The binder covered a surface of a lipid-binding hydrolase from Segatella made up of a largely hydrophobic N-terminal helix, the long loop that follows it, and neighboring strands and loops that mix aromatic and polar side chains.

Target sequence: MKKILYFLSFVFVALFTACSEGDDFDIDYTPIAPVGGEYRINVERGYDASKTDAEYWASNPTDAEFIFKTDGTGTTSGVLYAYLSNTTDYDKDKAWIRVGSTASKAAYAINAKISIDMSSYTFGGENVDDFIGNSATATDKVTVSGKCGHNTYTTVSGSVTDEISFTYSRSDQPGYHYRVTGFKSTGWAEDNK

Starting minibinder, 63 residues: SRERMREMMRRMMELFVRVVRALGGQVTEEDIEELLERIFGPMAQYGSEEDFQELQRELRAAR

All structures and outcomes here were computed, not measured. Each mutant carried substitutions in the best binder so far, called the reference, and was compared with it.

## Mutant 1: R4K

Binder Arg4, in the first helix, had no assignable contacts because the starting design could not be placed reliably on the target. The predicted binding call for R4K was no appreciable change. Placement stayed uncertain after this exchange of positive side chains, and the starting design remained the reference.

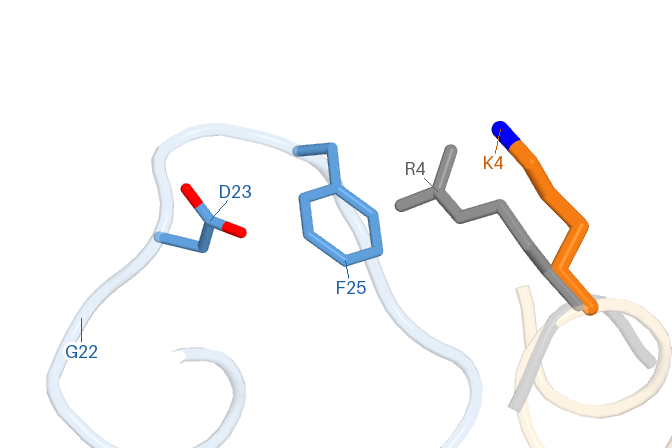
R4K near target Gly22, Asp23 and Phe25, with the old side chain in gray, the new in orange and target residues in blue. Throughout, dashed lines are the polar contacts of just the one model drawn; some don't hold up in repeat predictions, and the text doesn't count them.

## Mutant 2: Y46W, E49D, R60D

These substitutions enlarged binder loop residue Tyr46 and put aspartates in place of Glu49 and Arg60 in the third helix, all with unknown partners. Once they were made, the predicted interaction was undermined. No dependable arrangement emerged to explain why, and they were dropped.

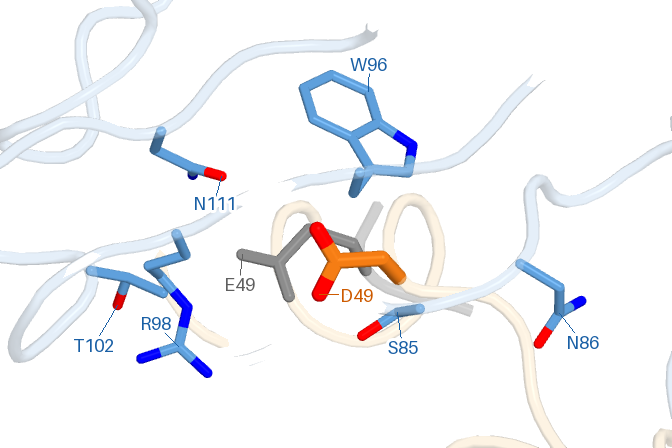
E49D with target Asn86, Trp96, Arg98 and Asn111.

## Mutant 3: E37R

E37R reversed the charge of binder Glu37, in the second helix, whose contacts were likewise undefined. This mutant seemed, by prediction, to bind more strongly than the reference. The binder now had a definite position, with Arg37 forming a salt bridge to target Glu38 while hydrogen-bonding to and resting against target Tyr81. Attraction had probably replaced repulsion between two glutamates. This became the reference.

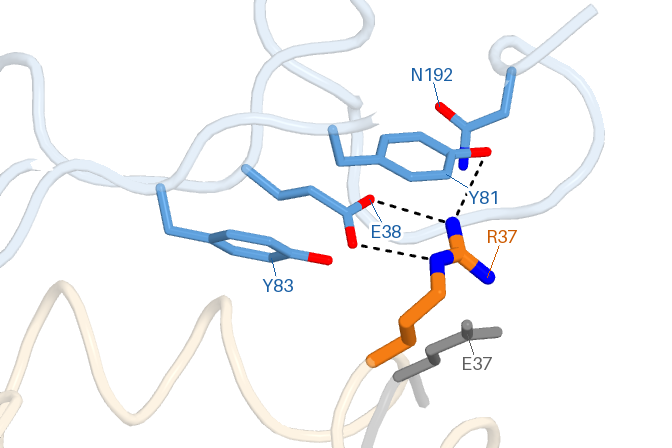
E37R with target Glu38, Tyr81 and Tyr83.

## Mutant 4: F40Y, G47L, F52Y

Binder Phe40, in the second helix, lay against target Gly37, Glu38, Tyr83 and Ser85. The backbone of binder loop residue Gly47 hydrogen-bonded to target Asn86, and Phe52, in the binder's third helix, touched target Thr102. In summary, F40Y, G47L and F52Y brought a large predicted improvement.

The new Tyr40 lay against target Tyr83, Leu47 added a backbone-to-backbone hydrogen bond with target Asn86, and Tyr52 reached target Arg98 as well as Thr102. Replacing flexible glycine may have steadied the loop, though no single substitution could be credited. All three entered the reference.

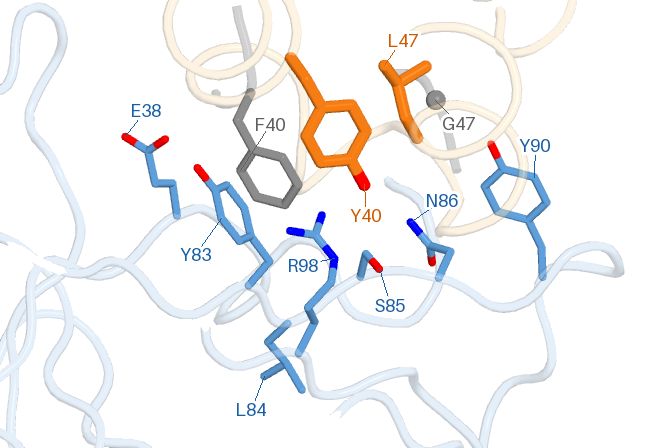
F40Y and G47L with target Tyr83, Ser85 and Asn86.

## Mutant 5: Y40F, L47G

This pair reverted binder Tyr40, which touched target Tyr83, and binder Leu47, which paired with the backbone of target Asn86. The computed binding verdict was strongly unfavorable. The restored Phe40 only grazed target Tyr83, and Gly47 lost the backbone pairing. Binder Tyr52 apparently needed at least one of its companion substitutions, so the reference stood.

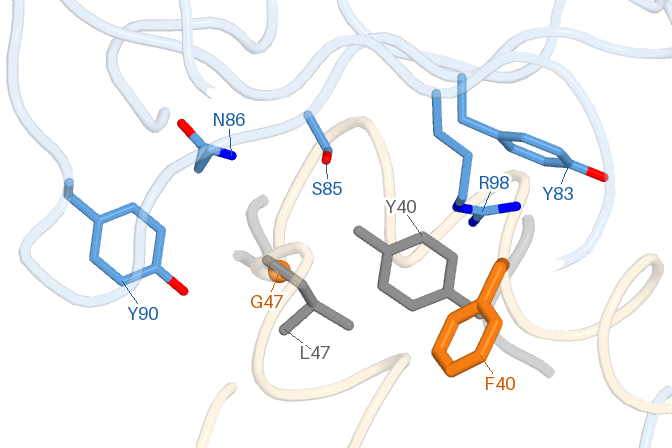
Y40F and L47G with target Tyr83, Asn86 and Tyr90.

## Mutant 6: Y40K, Y46W

Binder Tyr40 touched target Tyr83, while binder Tyr46 contacted target Ile27 and made a backbone hydrogen bond to target Tyr90. Under Y40K and Y46W, predicted affinity moved sharply downward. The binder could no longer be placed reliably, perhaps because one ring was removed or the other enlarged. Neither substitution was kept.

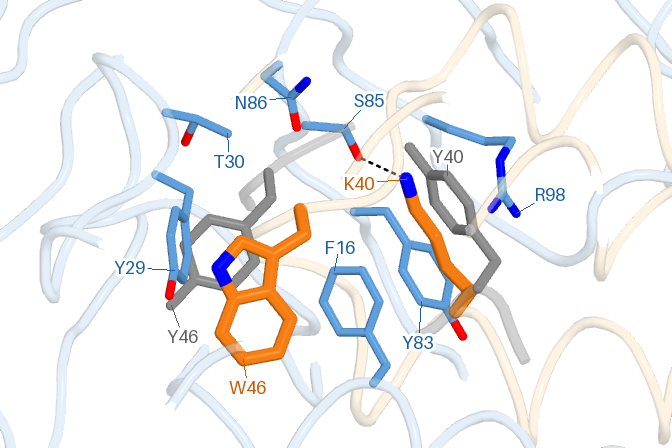
Y40K and Y46W with target Tyr29, Thr30, Tyr83 and Arg98.

## Mutant 7: M12H

Binder Met12, in the first helix, leaned on target Phe12. The predicted binding call for M12H was essentially no change. Histidine kept that contact, suggesting some tolerance for a more polar side chain, but the reference retained methionine.

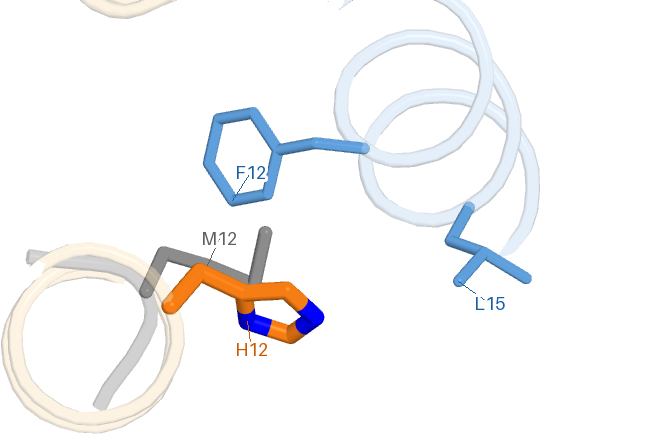
M12H with target Phe12 and Leu15.

## Mutant 8: L15E, Y52F

Binder Leu15, in the first helix, had no consistent target partner, whereas binder Tyr52 touched target Arg98 and Thr102. Once L15E and Y52F were made, the modelled interaction was severely undermined. The new Glu15 found no partner either and Phe52 kept both contacts, but binder Glu33 lost a hydrogen bond to target Ser101. The added charge may have disturbed the binder's own packing, or the missing hydroxyl may have mattered. Both were discarded.

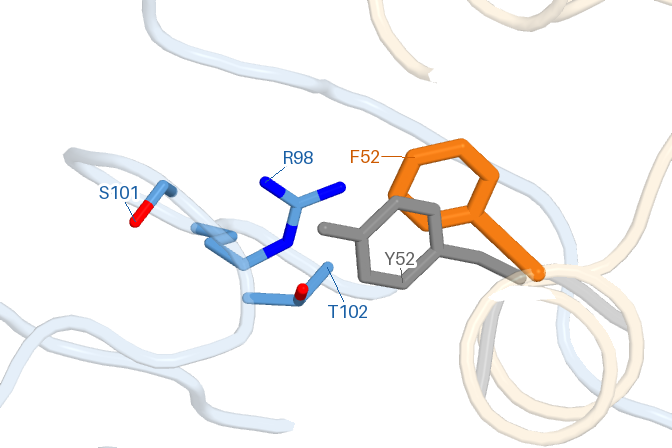
Y52F with target Arg98, Ser101 and Thr102.

## Mutant 9: R37E, Q45Y, Y52N

Binder Arg37 lay on target Tyr81, and binder Tyr52 on target Arg98 and Thr102. Binder loop residue Gln45 touched target Gly36 and hydrogen-bonded to target Thr30, Asn86 and Lys184. The R37E, Q45Y and Y52N mutant seemed, in the model, to bind far less strongly than the reference. All three new residues merely brushed the target, and binder Leu47 lost its backbone pairing. Charge reversal, crowding in the loop and loss of a ring could each have contributed. None was retained.

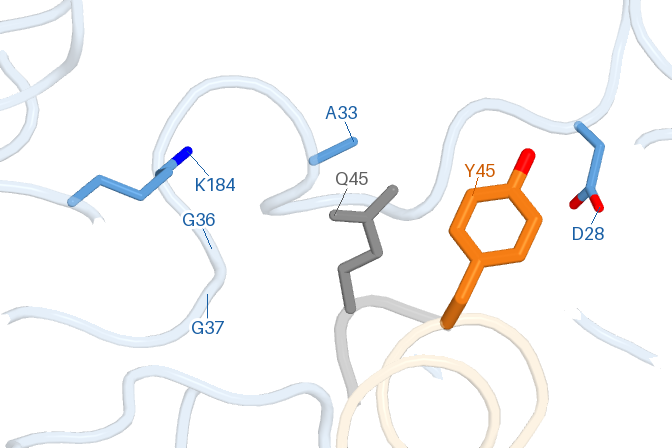
Q45Y with target Ala33, Gly36 and Lys184.

## Mutant 10: Q56L

Binder Gln56, in the third helix, hydrogen-bonded to target Asn134. Q56L amounted to a large predicted setback. Leucine made only glancing contact with target Thr102 and Asn134, and its inability to form a side-chain hydrogen bond was the likely cause. Glutamine stayed.

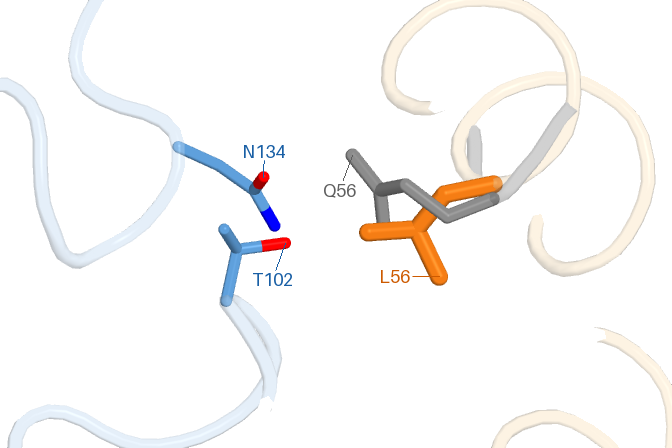
Q56L with target Thr102 and Asn134.

## Mutant 11: Y40D

Y40D removed the binder ring that rested on target Tyr83. The predicted verdict on binding was heavily unfavorable. The complex lost its well-defined arrangement, plausibly because a short, charged side chain could not replace aromatic packing. The reference was unchanged.

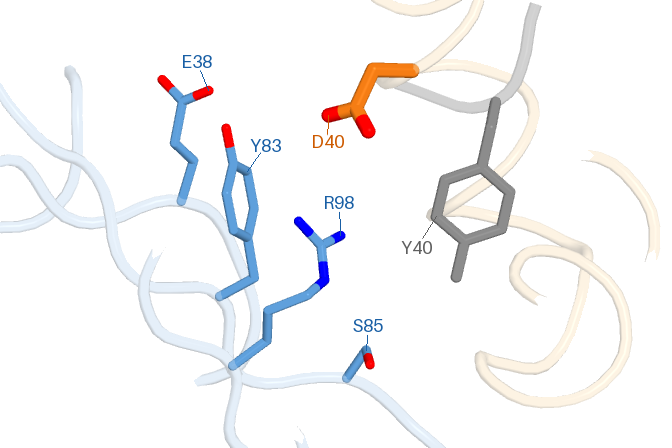
Y40D with target Glu38, Tyr83 and Ser85.

## Mutant 12: Q56M

Q56M replaced binder Gln56, the partner of target Asn134, with a nonpolar side chain of similar length. Under this substitution, expected affinity fell steeply. No reliable placement remained, suggesting that reach without the amide was insufficient. Methionine was rejected.

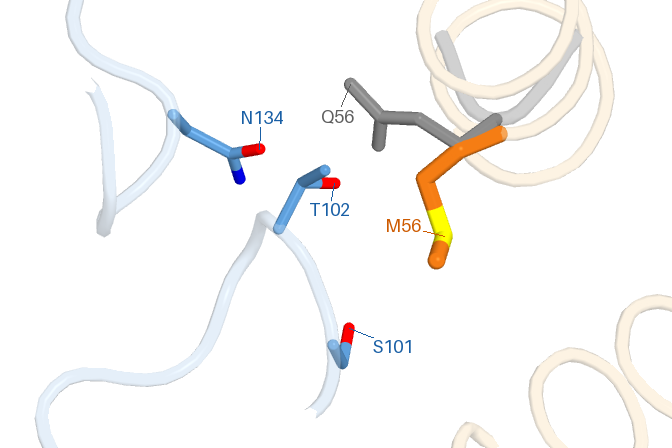
Q56M with target Ser101, Thr102 and Asn134.

## Mutant 13: Y40H, L47M

Binder Tyr40 and Leu47 engaged target Tyr83 and Asn86, respectively. The computed binding call for Y40H with L47M was a large loss. The binder's position became too uncertain for contacts to explain it, although histidine may have been too small or polar to stand in for tyrosine. The pair was dropped.

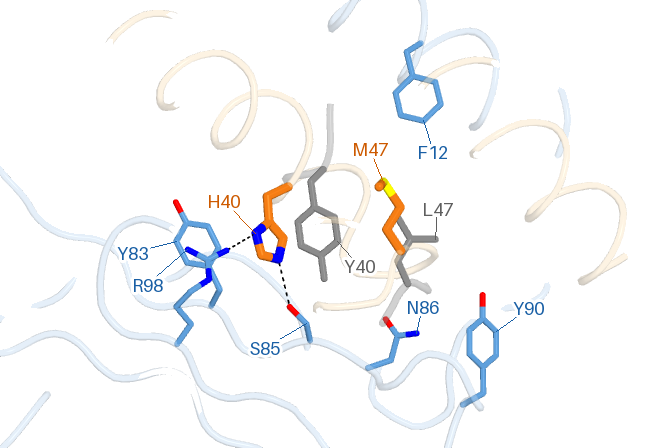
Y40H and L47M with target Tyr83, Ser85 and Asn86.

## Mutant 14: I39W, A44Q

Binder Ile39, in the second helix, touched target Phe12, and binder loop residue Ala44 sat against target Gly37. With I39W and A44Q made, the predicted interaction was weakened. The new Trp39 hydrogen-bonded to target Ser9, and Gln44 to the backbone of target Gly37, but binder Gln45 lost contact with target Thr30 and Gly36. The extra bulk may have shifted the loop, outweighing the new bonds. The reference stood.

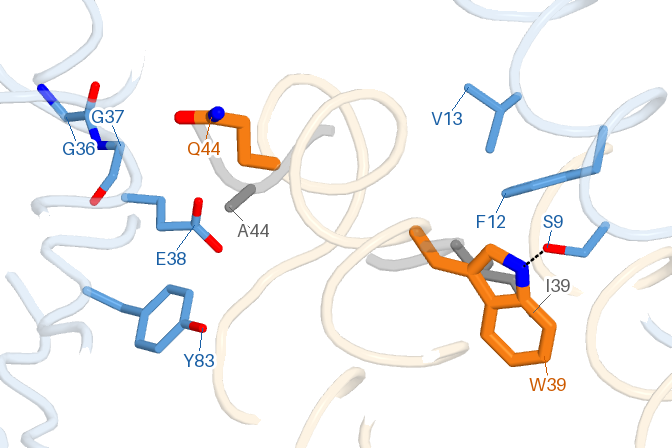
I39W and A44Q with target Ser9, Phe12 and Gly37.

## Mutant 15: R2L, M43F

Binder Arg2, in the first helix, touched target Tyr90, and binder loop residue Met43 lay against target Phe12 and Phe16. The mutant with R2L and M43F was predicted to bind more strongly than the reference. The new Leu2 kept its contact with target Tyr90 and added packing and a backbone hydrogen bond to target Tyr29. Binder Phe43 held both phenylalanines and also reached target Val13. Fuller coverage of hydrophobic surface probably helped, though the two contributions were not separated. Both were kept.

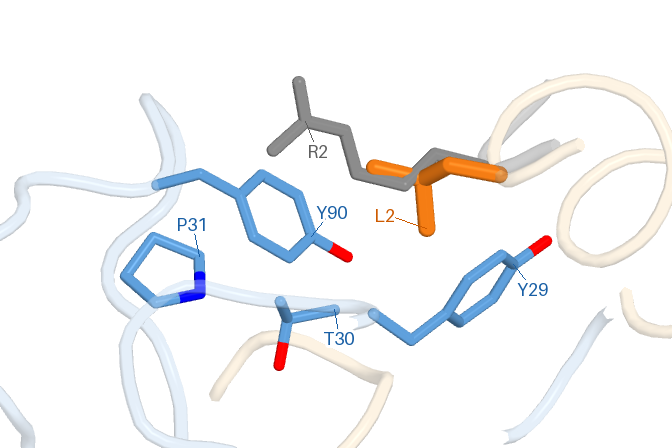
R2L with target Tyr29, Thr30 and Tyr90.

## The resulting design

The best design combined R2L, E37R, F40Y, M43F, G47L and F52Y. It had a confidently modelled interface and was predicted to bind far better than the start.

Final sequence: SLERMREMMRRMMELFVRVVRALGGQVTEEDIEELLRRIYGPFAQYLSEEDYQELQRELRAAR

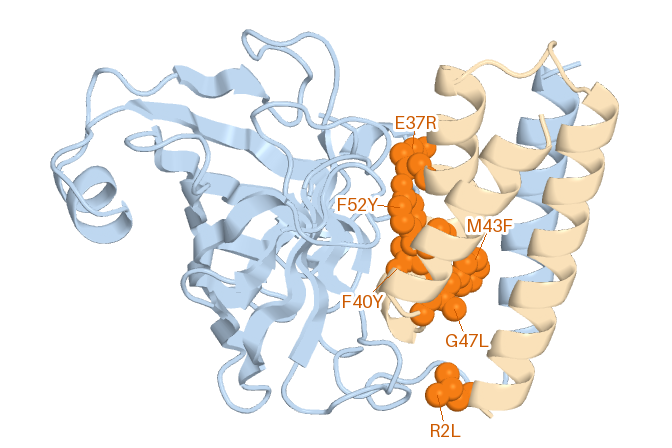
The final complex, with the target in pale blue, the binder in pale orange and the substituted side chains as orange spheres.

The predictions favored a binder with arginine at 37 beside target Glu38 and Tyr81, tyrosine at 40 against target Tyr83, and glutamine at 56 bonding to target Asn134, each supported by a single substitution. Evidence from combined substitutions also favored hydrophobic Leu2 and Phe43 against the target's aromatic residues, Leu47 in a loop paired with the backbone of target Asn86, and Tyr52 on target Arg98.

The predictions disfavored nonpolar replacements at binder position 56 and aspartate at 40. Less certainly, since these came only in combinations, they argued against other replacements of binder Tyr40, a negative charge at 15, and added bulk at 39 or 44 through 46.